Side-chain recognition of a bacterial stress-response A/B barrel protein by a nanobody

Target, a stress-response A/B barrel domain-containing protein: MIRHIVMVKLPQEIRAEAVEAIEAGMAPLPGKLSEIKYMDVGANISSSPKAHDLAIVLDFEDEAGLGVFAADPDHKEVVSYIRSRAESISIVDYVL

Starting nanobody, numbered sequentially along the chain: EVQLVESGGGLVQAGGSLRLSCVASGIELIGIRLAWYRQPPGNERDWVATILFKQTKYADSVKGRFTVSRDNAKNTLYLQMNSLEPEDTATYYCWDELHNIWGQGTLVTVSS

The two are predicted to dock like this:
Amino acid sequence: MIRHIVMVKLPQEIRAEAVEAIEAGMAPLPGKLSEIKYMDVGANISSSPKAHDLAIVLDFEDEAGLGVFAADPDHKEVVSYIRSRAESISIVDYVL
Amino acid sequence: EVQLVESGGGLVQAGGSLRLSCVASGIELIGIRLAWYRQPPGNERDWVATILFKQTKYADSVKGRFTVSRDNAKNTLYLQMNSLEPEDTATYYCWDELHNIWGQGTLVTVSS
């Protein structure tokens, strides 16, 4: 089992709108892709200056499942949205 | 340089249909919030429809008659207009929210 974690930091002026858009774009993916064994998308509640604004957590059986997710056109739309607006994107993958 | 080019406008009788296209060059449309606006003769530019991912929103005046869609592989935004009314007569523009870029517009004239 592989856990894929993404943390996104967004400009203050678009934060609420962007978090909502990313949540909405990610929401249908588990129903579409059986390779997603778990998904959670969470908005930050911390006031820490080190906090990011949103986290995306996904579990896959293996790297093949992660590859199917990475190639999905609907997921790619969300990735493109994030990349064009984010101040920072951090990623970690690890074996469960 | 980003460019948006609308096409598909023309003269159509009330009750008819048209499909507008907006082709982008210089950038890929994937992940961009896109919209259609229209400017009736002698009036301000009015919002018509917006699309982001698969989420669409419509002005009340066009709900049920117009459908916005996108084809990211063709880098194209579409507006399918059905049950056209004379009040739909306008120049139609596509808009890229991220770069704040407009197309040149395409004229739709609906005759009674």

No experiments were involved; all structures and binding effects are computational predictions.

1. Introducing G31E into CDR1 was predicted to lower binding sharply. The glycine backbone had hydrogen-bonded to target R85, but the variant gave no reliable model of the complex. Glycine may have supplied a close fit or a loop shape unavailable to glutamate. The starting design remained the reference.

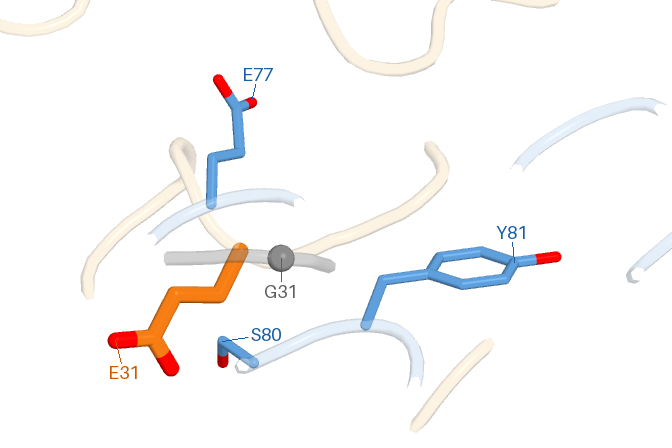
G31E near target E77, S80 and Y81, with the old residue gray, the new one orange and target residues blue. Here and below, any dashes link polar atoms that lie close in one sampled model; the text goes by what most predictions agree on, which may be fewer bonds.

2. With I32Q in CDR1, the target was predicted to be engaged better than by the reference. Isoleucine had only grazed target R85, whereas glutamine hydrogen-bonded to both S84 and R85, suggesting that an amide suited this polar patch. Binder E97 also gained a salt bridge to R85, although the G31 bond to R85 and the packing of binder F53 on target A21 were lost. This candidate became the reference.

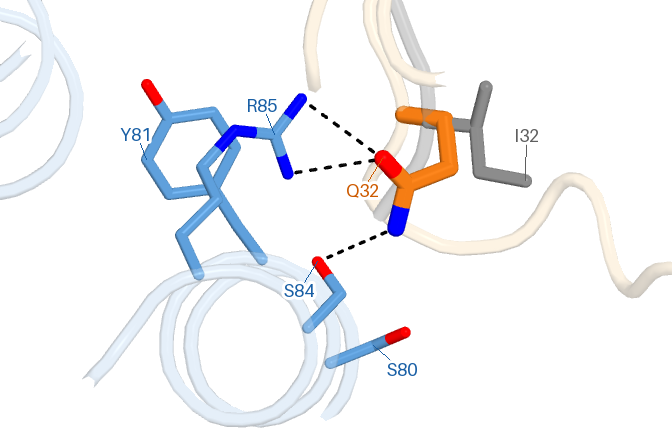
I32Q beside target S80, Y81, S84 and R85.

3. Given Q55M in CDR2, the binder was expected to bind better. Glutamine had made only marginal contact with target A24 and G25, while methionine packed against A24. A flexible nonpolar chain probably matched the alanine methyl group better than an amide did. The new reference carried I32Q+Q55M.

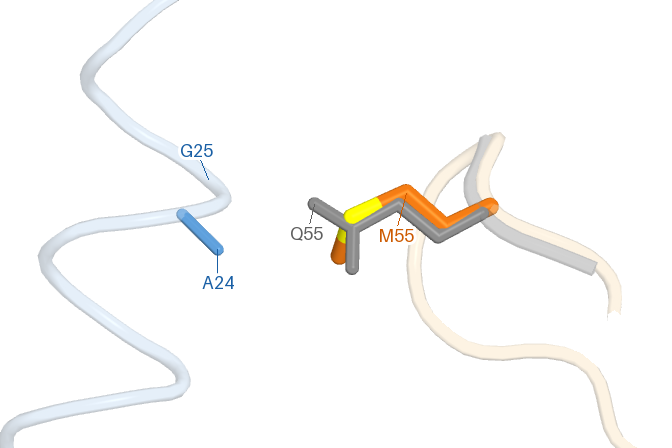
Q55M beside target A24 and G25.

4. Introduced into CDR1, R33K was roughly neutral for predicted binding. Lysine kept the positive charge and reproduced the salt bridge that arginine had made with target E17. The reference retained R33.

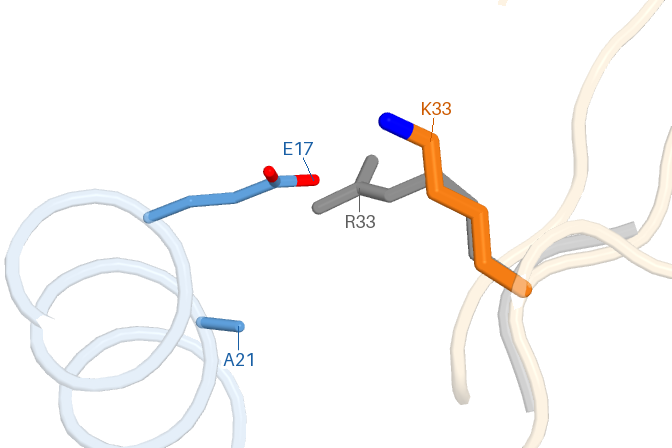
R33K near target E17 and A21.

5. On replacement G31D, computed binding went down steeply. In the reference, the glycine backbone now hydrogen-bonded to target E77; with aspartate, no dependable binding arrangement emerged. Shortening the acidic side chain had not helped, which could reflect crowding, repulsion from E77 or both. Glycine was kept.

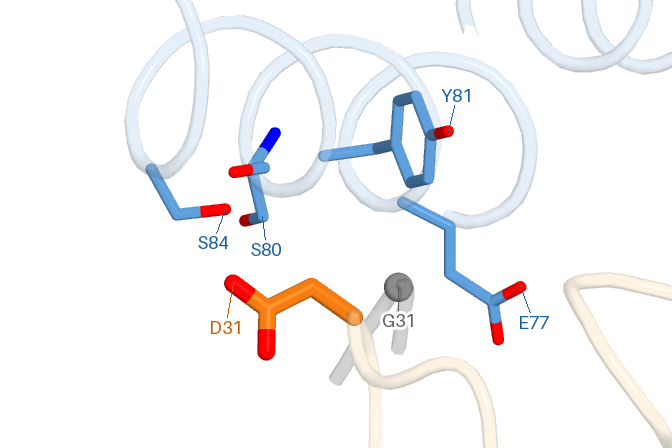
G31D near target E77, S80, Y81 and S84.

6. For the modelled complex, the reversion Q32I was an affinity-reducing change. Hydrogen bonds to target S84 and R85 gave way to a glancing contact with R85, and binder E97 lost its salt bridge. The G31 backbone bond moved from target E77 back to R85. The value of glutamine thus appeared to extend to a small polar network, and Q32 stayed.

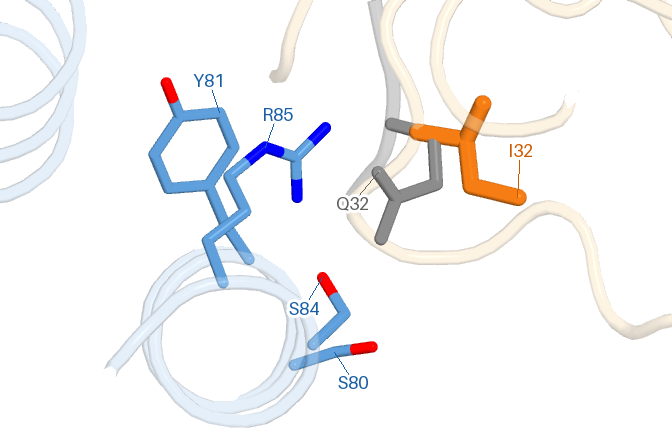
Q32I beside target S80, Y81, S84 and R85.

7. Introducing E97F into CDR3 was predicted to weaken binding greatly. Glutamate had paired with target R85 while lying close to the like-charged target E17. Phenylalanine made no lasting contact with the target. Losing the salt bridge apparently outweighed any relief from repulsion, and the replacement was dropped.

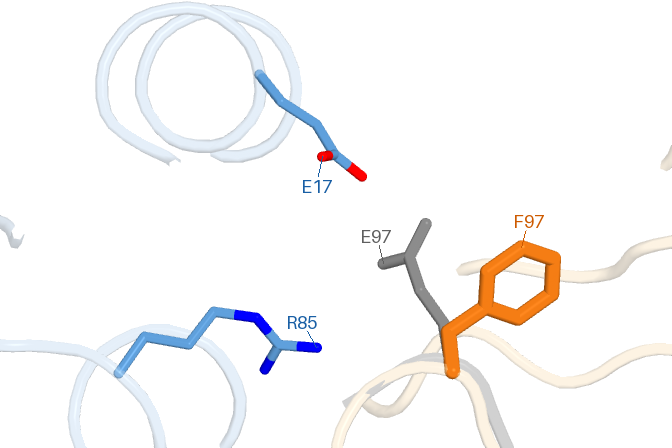
E97F near target E17 and R85.

8. With E97L in place, the target was engaged far worse than by the reference, according to the prediction. The variant could not be positioned with confidence. Leucine, though nearer to glutamate in size, offered no charge for target R85, a plausible cause of the decline. The reference was unchanged.

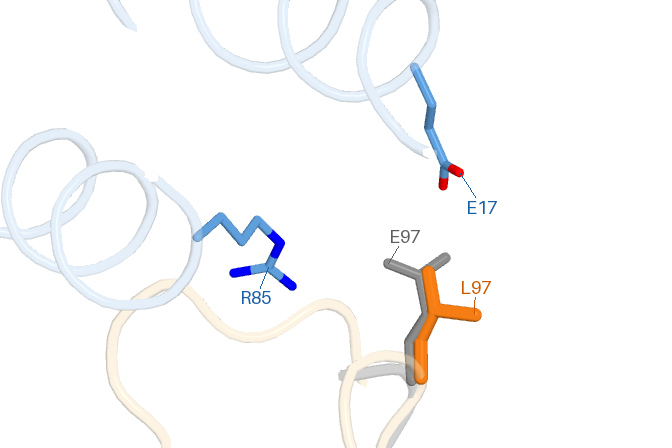
E97L overlaid on the reference pose, near target E17 and R85.

9. Given Q32W, the binder was expected to bind much worse. No trustworthy complex was obtained, so the new contacts were unknown. The bulky indole was presumably unable to reproduce the hydrogen bonds from glutamine to target S84 and R85, and may also have crowded the site. Q32 was retained.

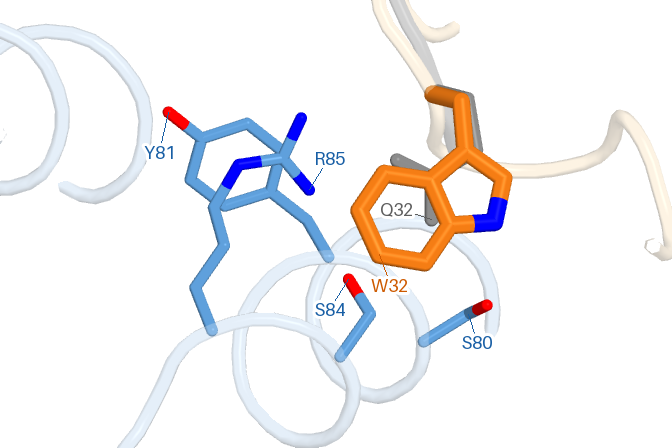
Q32W overlaid on the reference pose, near target S80, Y81, S84 and R85.

10. Introduced into this binder, R33D was a major setback for predicted binding. The salt bridge with target E17 was exchanged for two negative charges at close range. Repulsion between the carboxylates was the likely penalty, and the candidate was set aside.

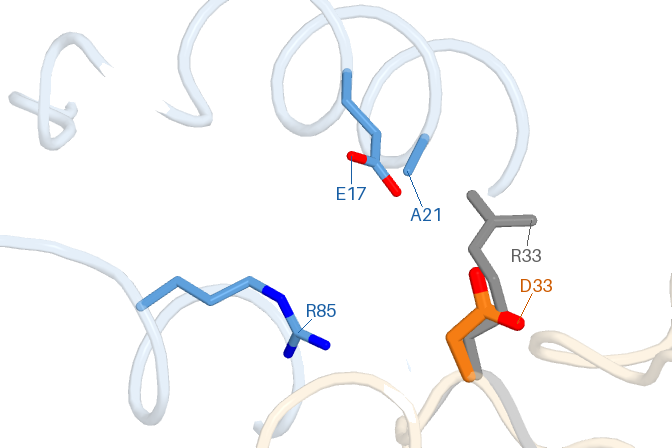
R33D near target E17, A21 and R85.

11. On replacement R33L, computed binding stayed about level. Leucine gave up the salt bridge to target E17 and only brushed R85, while binder I30 gained packing on target K76. The bridge therefore seemed dispensable, or its loss was offset. Alongside the lysine and aspartate results, this suggested that avoiding a negative charge mattered more than supplying a positive one. The reference kept arginine.

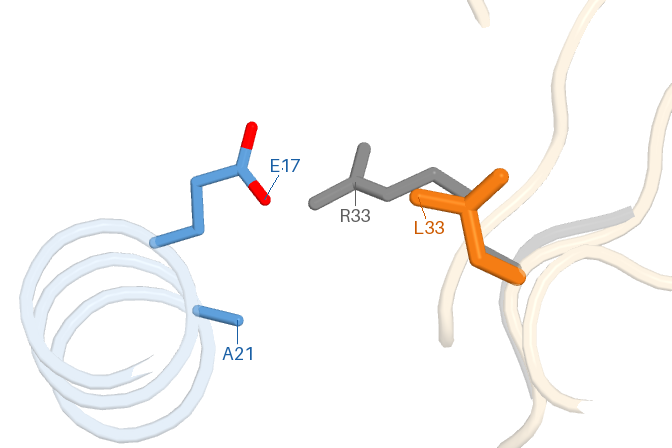
R33L near target E17 and A21.

12. For the modelled complex, E97K was a strongly affinity-reducing change. No binding mode was established with any certainty. Lysine might in principle have paired with target E17, but it removed the acidic partner of target R85 and would have repelled that arginine. Glutamate stayed.

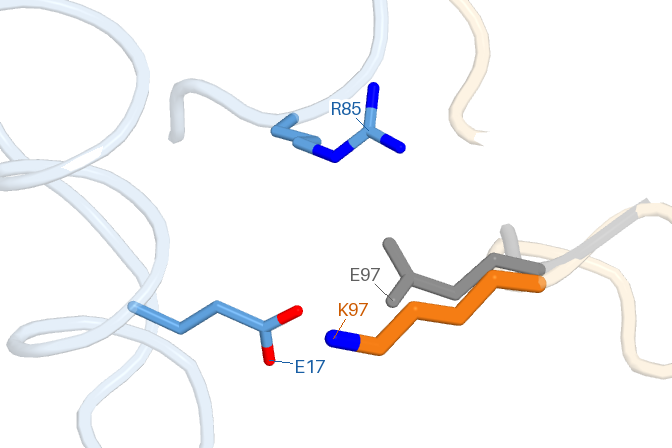
E97K overlaid on the reference pose, near target E17 and R85.

13. Introducing E97Y was predicted to lower binding severely. The placement of the binder again became uncertain. Tyrosine can form hydrogen bonds, but its neutral hydroxyl on a large ring was apparently no substitute for a carboxylate facing target R85. The replacement was not carried forward.

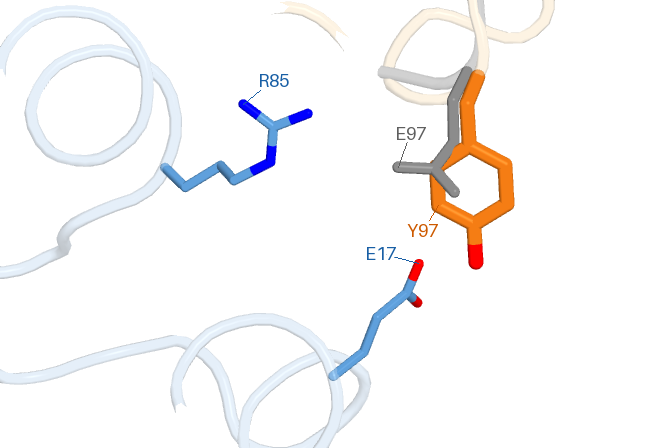
E97Y overlaid on the reference pose, near target E17 and R85.

14. With G31Y in place, the target was predicted to be engaged far worse than by the reference. Where the glycine backbone had bonded to target E77, tyrosine yielded no reliable complex. Because an uncharged residue also fared badly, limited space or backbone geometry became a better explanation than charge alone. G31 remained.

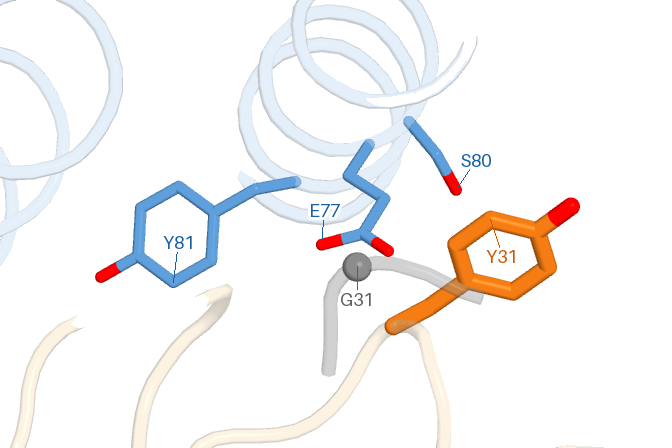
G31Y near target E77, S80 and Y81.

15. Given I30Y in CDR1, the binder was expected to bind worse. Tyrosine preserved the packing on target E77 and S80 and the backbone hydrogen bond to S80, adding contact with K76 and a hydrogen bond to the E77 backbone. Binder L52 gained packing on target A21, while the G31 bond to E77 disappeared. These mostly favorable changes did not readily explain the decline. Isoleucine was kept.

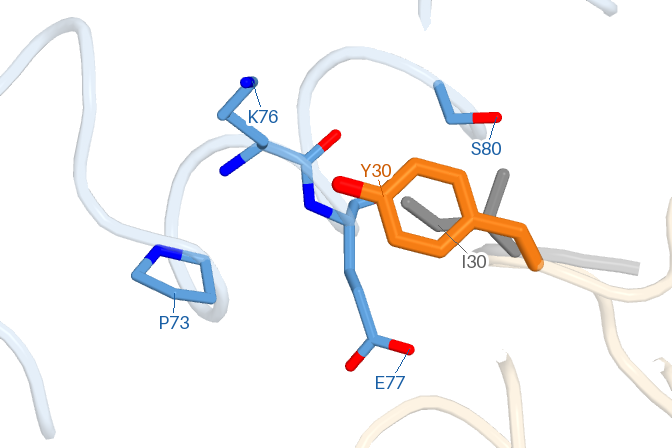
I30Y beside target P73, K76, E77 and S80.

16. Introduced into CDR2, F53I was an improvement for predicted binding. Both residues packed on target E77, V78 and Y81, but isoleucine contacted A21 and I22 in place of G25. Binder R33 gained packing on target E17, and binder L52 on E17 and A21. The G31 bond to E77, the Q32 bond to R85 and the M55 contact with A24 were lost. The smaller, branched side chain probably seated better between the target helices, letting its neighbors close in. The reference became I32Q+F53I+Q55M.

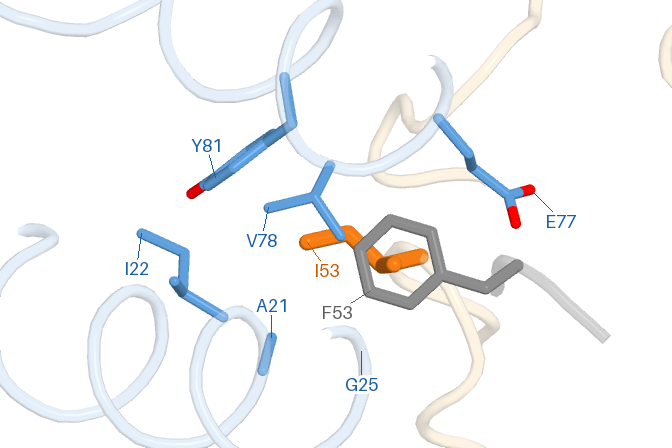
F53I among target A21, I22, G25, E77, V78 and Y81.

17. On replacement E97V, computed binding fell heavily. In the new reference, glutamate still bridged to target R85 and no longer lay close to E17. Short, nonpolar valine could not form that ion pair, and no convincing complex was found. E97 was retained.

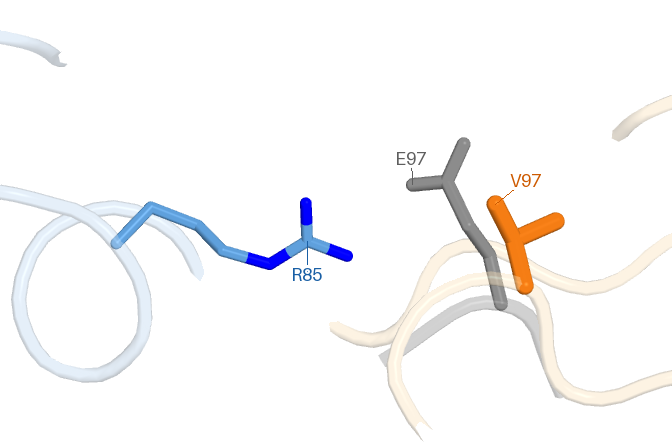
E97V overlaid on the reference pose, near target R85.

18. For the modelled complex, G31L was a strongly affinity-reducing change. Glycine had only skimmed target E77 and Y81. Leucine packed on S80 and made a backbone hydrogen bond to R85, and binder K54 gained contact with target G25. However, binder I30 lost both its packing and its backbone bond at S80, and Q32 lost its bond to S84. The added side chain seemed to displace its CDR1 neighbors, and glycine stayed.

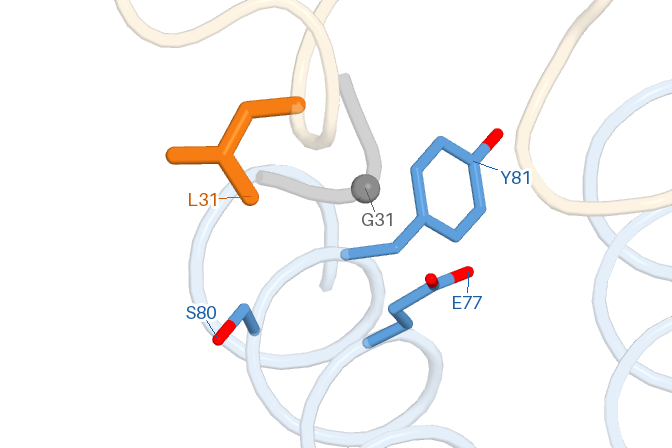
G31L near target E77, S80 and Y81.

19. Introducing R33K into the reference that now carried I53 was predicted to leave binding essentially intact. Lysine matched both the packing and the salt bridge of arginine at target E17. Binder Q32 regained its hydrogen bond to target R85, without evident benefit. The reference was unchanged.

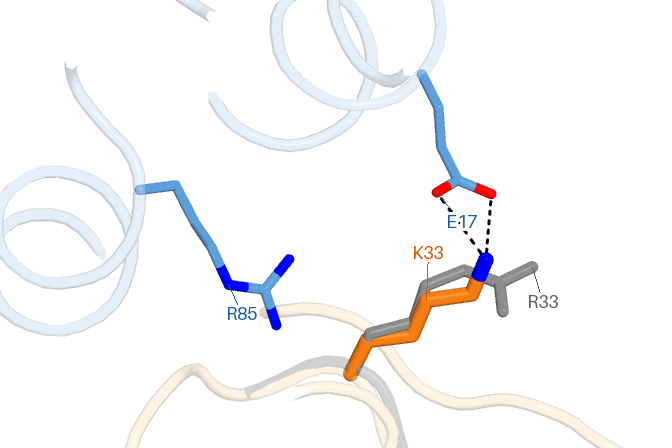
R33K near target E17 and R85.

The best design was I32Q+F53I+Q55M, which gave a confidently modelled interface and was predicted to bind far better than the starting nanobody.

Final nanobody: EVQLVESGGGLVQAGGSLRLSCVASGIELIGQRLAWYRQPPGNERDWVATILIKMTKYADSVKGRFTVSRDNAKNTLYLQMNSLEPEDTATYYCWDELHNIWGQGTLVTVSS

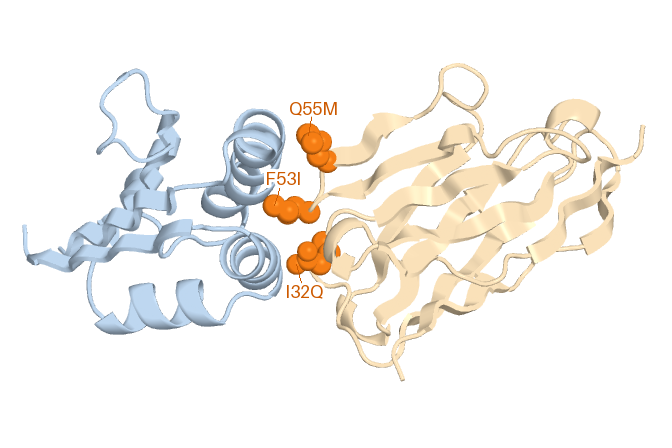
The final complex, with the target pale blue, the binder pale orange and the side chains that differ from the start as orange spheres.

The predictions favored a nonpolar CDR2 surface laid against the target helices. At binder position 53, branched isoleucine was preferred to phenylalanine for contact with target A21, I22, E77, V78 and Y81. It was supported by L52, on target E17, A21 and Y81, and by flexible M55, which finally rested on E17, E20 and A21.

Around this center, the predictions favored matched polar groups: binder Q32 for target S84, and acidic E97 for target R85, against which binder L98 also packed. Binder K54 formed salt bridges with target D74 and E77, and framework residues R70 and N72 also engaged E77, although these positions were never varied. In CDR1, the preference was for isoleucine at 30, against target E77 and S80, and glycine at 31. Position 33 accepted arginine, lysine or leucine.

The changes to avoid, by prediction, were tyrosine at binder position 30, added side chains at 31, isoleucine or tryptophan at 32, an acid at 33 facing target E17, and loss of the negative charge at 97.